# Reading the interface between a minibinder and an HMA domain

The binder covers a patch of its target where the end of a helix runs through a short loop into a β-strand, with other strands alongside. The target is an HMA domain-containing protein from Flavobacteriaceae, and the binder is an 89-residue minibinder.

Target sequence: MELNFKVQNLKCGGCANSITKKLLSLNEVNAVNVNSETAEVTVSTTNASSEAILRETLLSLGYPVEGDKNAITSKAKSFISCATGRMSN

Starting binder: SRIRRLRRRLRRYKRMLENPNVVFSKRGRRRMAITAMEYLEEILKRDPHNRRARRLYRQVERLYRISRKISNEEFRRRMLYLVERILNQ

The predicted pose of the binder on its target:
């Protein structure tokens, strides 16, 4: 099953590494594609019930799904996540 | 039927494998290889003398055994090569 999310705060390819690593750590996730140009995150999962945990995970990294609340803390988290992703590759 | 379901899963996997930006989890790599082997088993049940299917099975099994030890790009390239041959026989 593929789920596609349009996310906020995603500005560069370096940020994709944090998103990819965190989503791949989830047991139900088999593959991840991040398109930083379109701000789209595509996730291959074992079932559709994964959508809620995927939304929550993206929020926790600072990349809330389009339409979800984008607080200043989310913007700060996305900056930290992007820097961390660049360092941990 | 089981063989048709497995073939559809392999076609979906082929599309993912064709995208160089997709990152597979270790578990996702194993599931993909198992699906390919199960499909080849269904072919061999119907055509036990199919030497090409038997050869492809051994090649997928070998890739399965090393799948967690190789890079994402190396897995993607090797698995795509095999899936293309499996689907075109």
């Amino acid at each position: 099953m593929e789920l596609n999310f349009k996310v906020q705060n995603l500005k560069c390819g370096g940020c994709a590494n944090s998103i990819t690593k965190k989503l791949l750590s989830l047991n139900e996730v088999n593959a991840v594609n991040v398109n930083s140009e379109t701000a789209e995150v595509t996730v291959s999962t074992t079932n559709a019930s994964s959508e809620a945990i995927l939304r929550e995970t993206l929020l926790s990294l600072g990349y809330p799904v389009e339409g979800d609340k984008n607080a200043i803390t989310s913007k700060a988290k996305s900056f930290i996540s992007c820097a961390t992703g660049r360092m941990s590759n | 039927s089981r063989i048709r379901r497995l073939r559809r899963r392999l076609r979906r996997y082929k599309r993912m494998l064709e995208n160089p930006n997709v990152v597979f989890s270790k578990r996702g790599r194993r599931r993909m290889a198992i699906t390919a082997m199960e499909y080849l088993e269904e072919i061999l049940k119907r055509d036990p003398h199919n030497r090409r299917a038997r050869r492809l099975y051994r090649q997928v099994e070998r890739l399965y055994r090393i799948s967690r030890k190789i890079s994402n790009e190396e897995f993607r390239r090797r698995m795509l090569y095999l899936v293309e041959r499996i689907l075109n026989q």

Every structure and binding effect here is computed, and none is measured. All mutations are in the binder, and each variant is built on, and compared with, the best design so far.

## The second helix and the target's loop

R27→E together with R31→L: good idea or bad idea for binding?

Result: Bad idea; predicted binding drops. Both arginines sit in the binder's second helix. R27 hydrogen-bonds to the backbone of target L26 and N27, and R31 to target N30. Neither new side chain can donate such bonds, but the variant has no reliable placement, and the two effects cannot be separated.

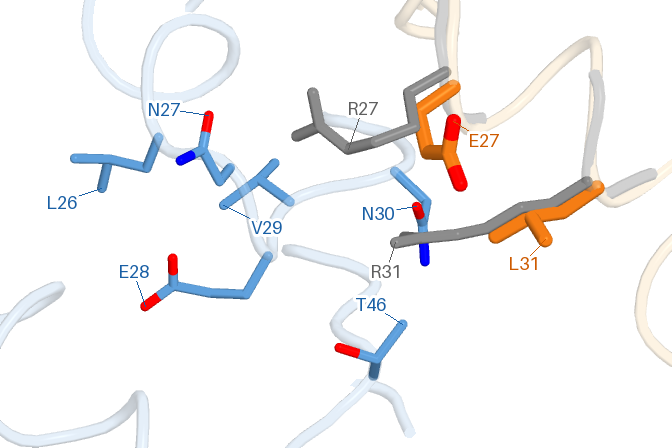
R27→E and R31→L near target L26, N27 and N30, with old side chains gray, new ones orange and target residues blue. Dashes in these pictures mark polar contacts in a single prediction; the text follows the consensus of the predictions, so the two can differ.

Up, down, or flat: binding after R31→Y?

Result: Down, by prediction. Tyrosine may be too rigid to reproduce the arginine's hydrogen bond to target N30, though its own contacts are uncertain.

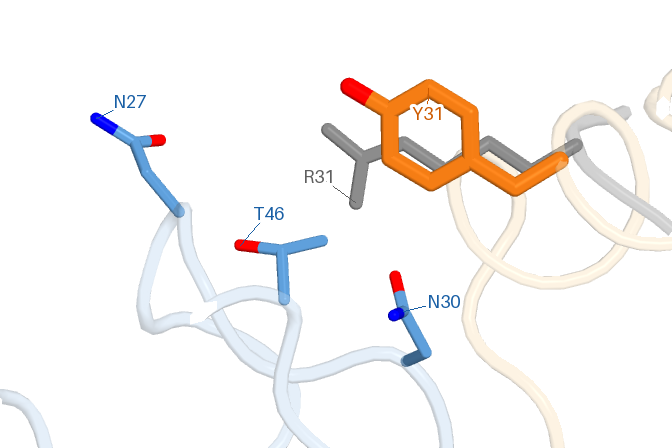
R31→Y beside target N27, N30 and T46.

Which label fits R27→V: beneficial, detrimental, or neutral?

Result: Neutral, as computed, so the starting design stays. Valine's side chain cannot hydrogen-bond to target L26 and N27, which suggests those bonds are dispensable. Where this variant sits on the target is unclear, however.

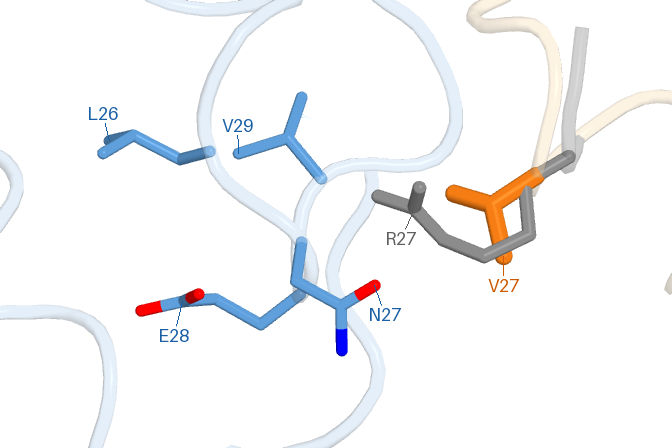
R27→V beside target L26, N27, E28 and V29.

## The binder's loop along the target's strand

Is the variant with N21→L and V23→I going to bind the target worse?

Result: No, it is predicted to bind far better, and both mutations are carried forward. Binder position 21 only grazes target V32 and N33, before and after. Position 23 keeps its backbone hydrogen bond to target V32 and its packing against target T20 and L24, where isoleucine's extra carbon may fill the space better. Elsewhere, binder M16 gains contact with target A31, and binder R27 and R31 gain hydrogen bonds to target N27. This pair alone cannot show which mutation matters.

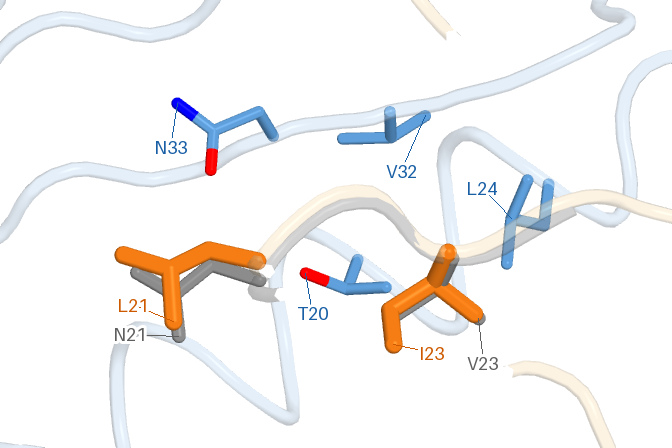
N21→L and V23→I with target T20, L24, V32 and N33.

True or false: R12→A with S25→Y strengthens binding?

Result: False; modelled binding gets far weaker. Binder R12, in the first helix, merely brushes target M1. Binder S25, in the loop, rests against target L24 and hydrogen-bonds to the backbone of target V29 and N30. That makes losing the serine the likelier cause, but both changed together and no dependable complex emerges.

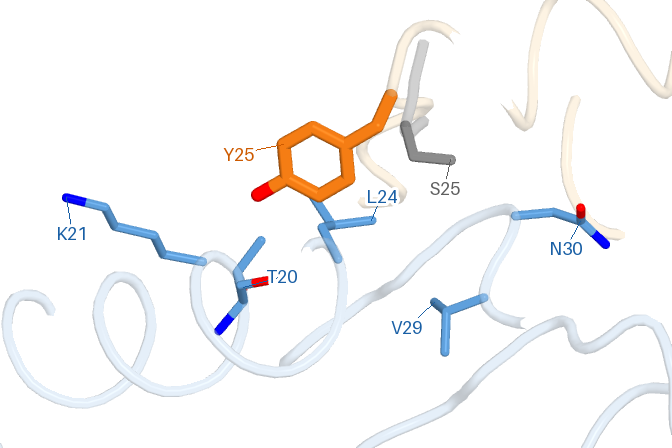
S25→Y, laid onto the earlier design's pose, near target L24, V29 and N30.

Is S25→M harmful or helpful to the complex?

Result: Harmful, and severely so in the prediction, so changing this serine alone suffices for a large loss. Methionine's contacts cannot be assigned. A small hydroxyl group probably suits the backbone of target V29 and N30 in a way that bulkier side chains cannot.

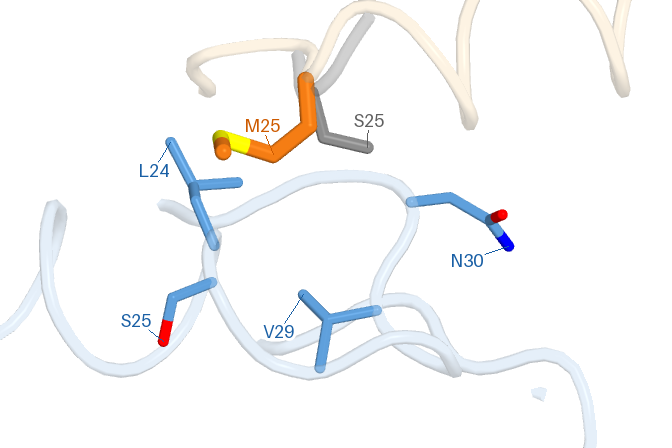
S25→M, laid onto the earlier design's pose, near target L24, V29 and N30.

## Where the loop meets the second helix

Now, R27→Y: good idea or bad idea?

Result: Bad idea; predicted affinity falls sharply. In the best design so far, binder R27 hydrogen-bonds to the target backbone from L24 through N27. Since valine was tolerated earlier, the bulky ring may matter more than the lost bonds, though the model offers no trustworthy arrangement to check.

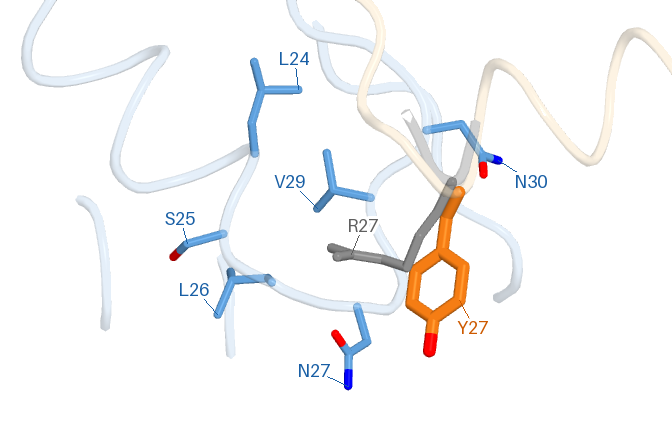
R27→Y beside target L24, S25, L26 and N27.

Does binding go up, go down, or stay flat after I23→T with R27→K?

Result: Down, in the calculation. Binder T23 keeps the contacts with target T20, L24 and V32, but brings a smaller, polar side chain to a largely nonpolar spot. Binder K27 still leans on target N27, without arginine's hydrogen bonds. Either change could be responsible.

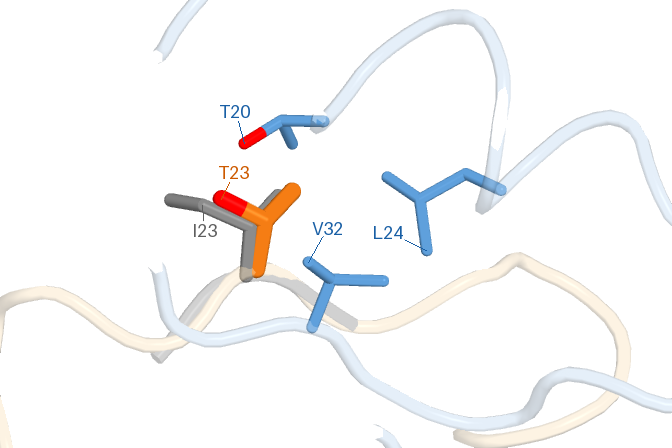
I23→T with target T20, L24 and V32.

Beneficial, detrimental, or neutral: which describes R27→N?

Result: Neutral for predicted binding, and arginine stays. The shorter asparagine gives up the hydrogen bonds and scarcely reaches target N27, while binder M16 loses contact with target E2. As with valine, an impressive set of bonds appears to be worth little overall.

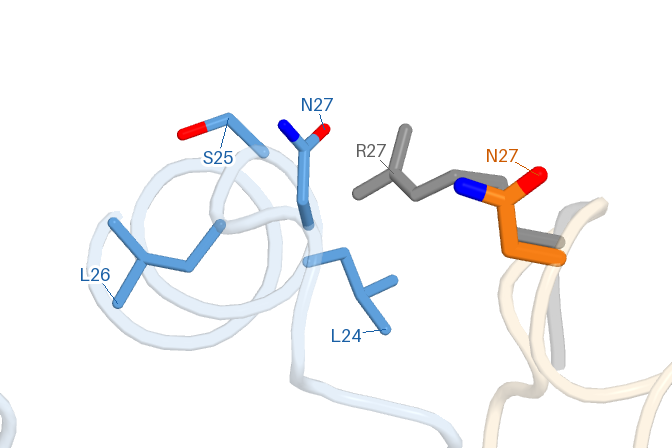
R27→N beside target L24, S25, L26 and N27.

Will the G28→S variant bind the target worse?

Result: Yes, it is expected to bind far worse. Binder G28, in the second helix, makes only slight contact with target N30, and the serine variant cannot be placed with confidence. Glycine, having no side chain, may let the helix approach closely.

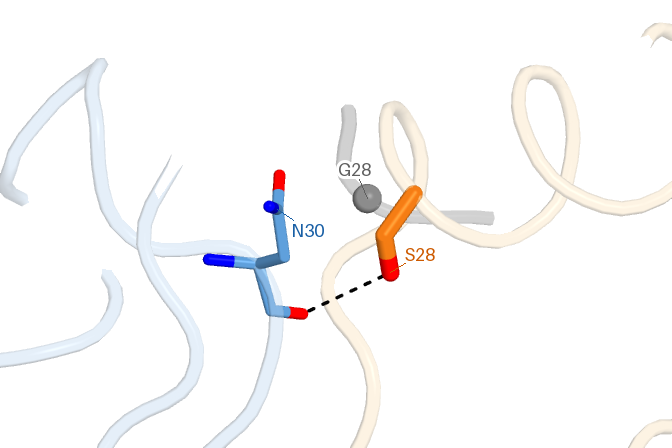
G28→S beside target N30.

## The first helix and the loop

True or false: R12→S strengthens binding to the target?

Result: True, computed binding improves greatly, and this becomes the best design so far. Arginine brushed target M1; serine brushes target M1 and E2, and binder M16 gains packing against target V32. These modest changes do not explain so large a gain.

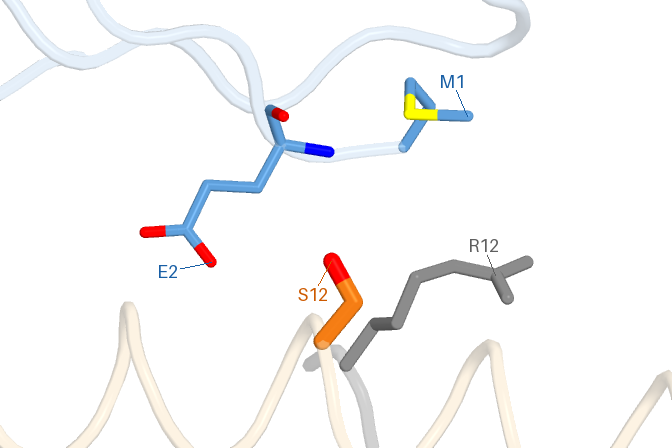
R12→S beside target M1 and E2.

Is L21→N harmful or helpful?

Result: Neither; the prediction is roughly neutral, and leucine stays. Both residues only skim target V32 and N33. Because this restores the starting asparagine at no clear cost, V23→I probably supplied the earlier paired gain.

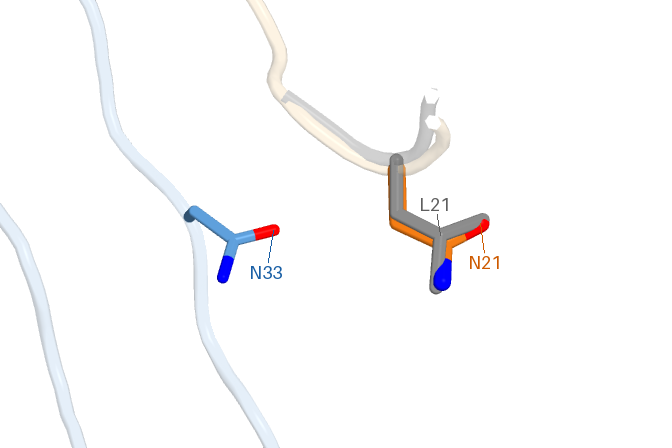
L21→N beside target N33.

How about I23→Y with G28→T: good idea or bad idea?

Result: Bad idea; modelled binding drops steeply, with no credible position for the binder. Tyrosine may overfill isoleucine's place against target T20 and L24, and threonine may crowd target N30. Serine at binder position 28 was already costly, so the tyrosine cannot be judged separately.

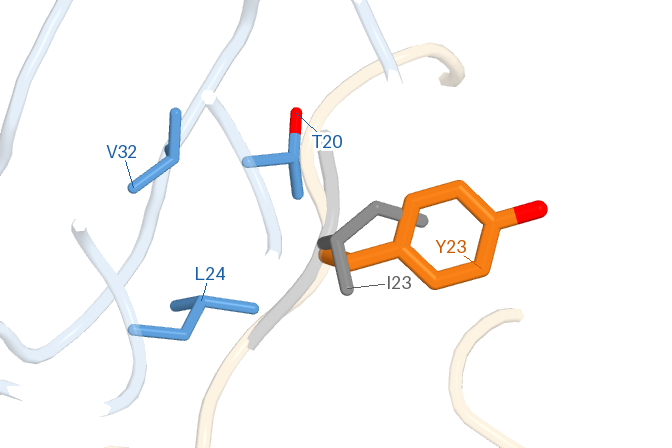
I23→Y, laid onto the earlier design's pose, with target T20, L24 and V32.

Up, down, or flat: binding after V22→T?

Result: Up, by prediction, and the mutation is kept. Valine in the binder's loop lay against target N33, whereas threonine hydrogen-bonds to it. Swapping a methyl for a hydroxyl preserves the shape while giving the target's amide a polar partner, which plausibly explains the gain.

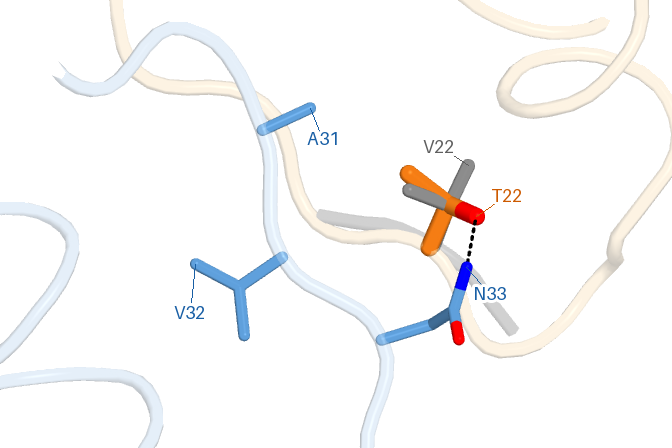
V22→T with target A31, V32 and N33.

## The flanks of the interface

Which label suits R15→E with L21→I: beneficial, detrimental, or neutral?

Result: Neutral, as modelled, so neither is kept. Binder R15 forms a salt bridge with target E2, and glutamate puts like charges together instead. Meanwhile binder I21 settles against target N33, which leucine only grazed. The effects may cancel, or both may be small.

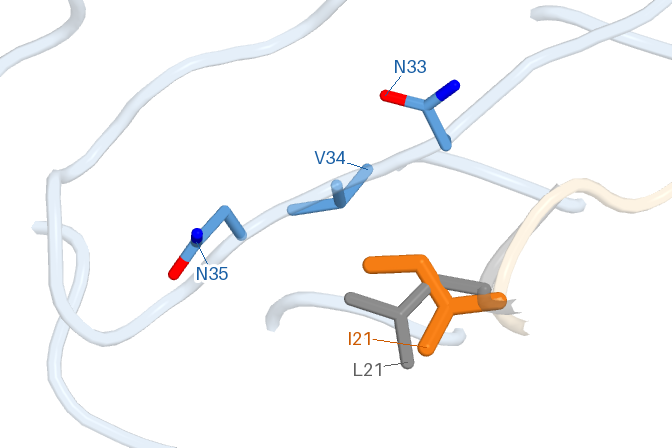
L21→I with target N33, V34 and N35.

Is the R31→L variant going to bind worse?

Result: Yes, predicted binding is worse, and arginine stays. Binder R31 hydrogen-bonds to target N30 and the backbone of target N27, and lies against target T46. Leucine hardly reaches target N30 and T46, and binder R27 also loses its bond to the backbone of target L24. Together with the tyrosine result, this suggests the site prefers a long, flexible hydrogen-bond donor.

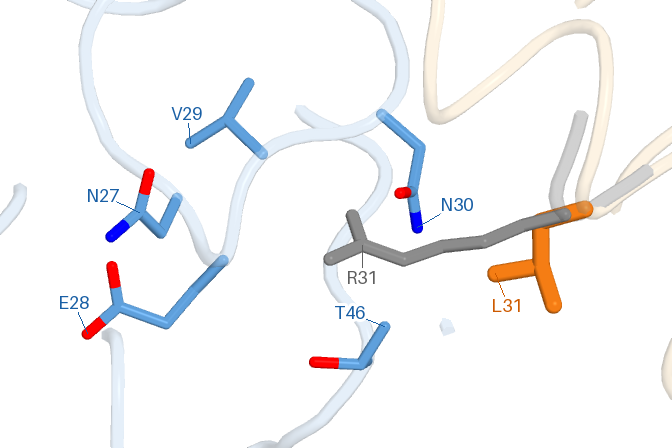
R31→L beside target N27, N30 and T46.

## The whole interface

The best design overall carries R12→S, N21→L, V22→T and V23→I. It is predicted to bind far better than the start, with a confidently modelled interface.

Final binder: SRIRRLRRRLRSYKRMLENPLTIFSKRGRRRMAITAMEYLEEILKRDPHNRRARRLYRQVERLYRISRKISNEEFRRRMLYLVERILNQ

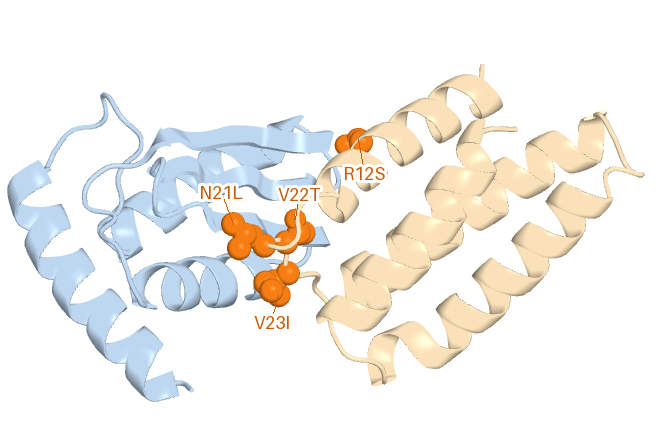
The final complex, with the target pale blue, the binder pale orange and side chains that differ from the start as orange spheres.

What does this target want? The predictions favor a binder loop that pairs its backbone with target N30 and V32. Along that loop, they favor threonine at 22 to hydrogen-bond with target N33, nonpolar isoleucine at 23 against target T20 and L24, and a small serine at 25 facing the target backbone. In the binder's helices, they favor serine over arginine at 12, glycine at 28 and arginine at 31. Binder M16 lies across the target's strands, though it was never varied.

Binder position 21 appears permissive, and 27 tolerates valine or asparagine. The predictions argue against bulk at 25, even a small side chain at 28, tyrosine at 27, and leucine or tyrosine at 31.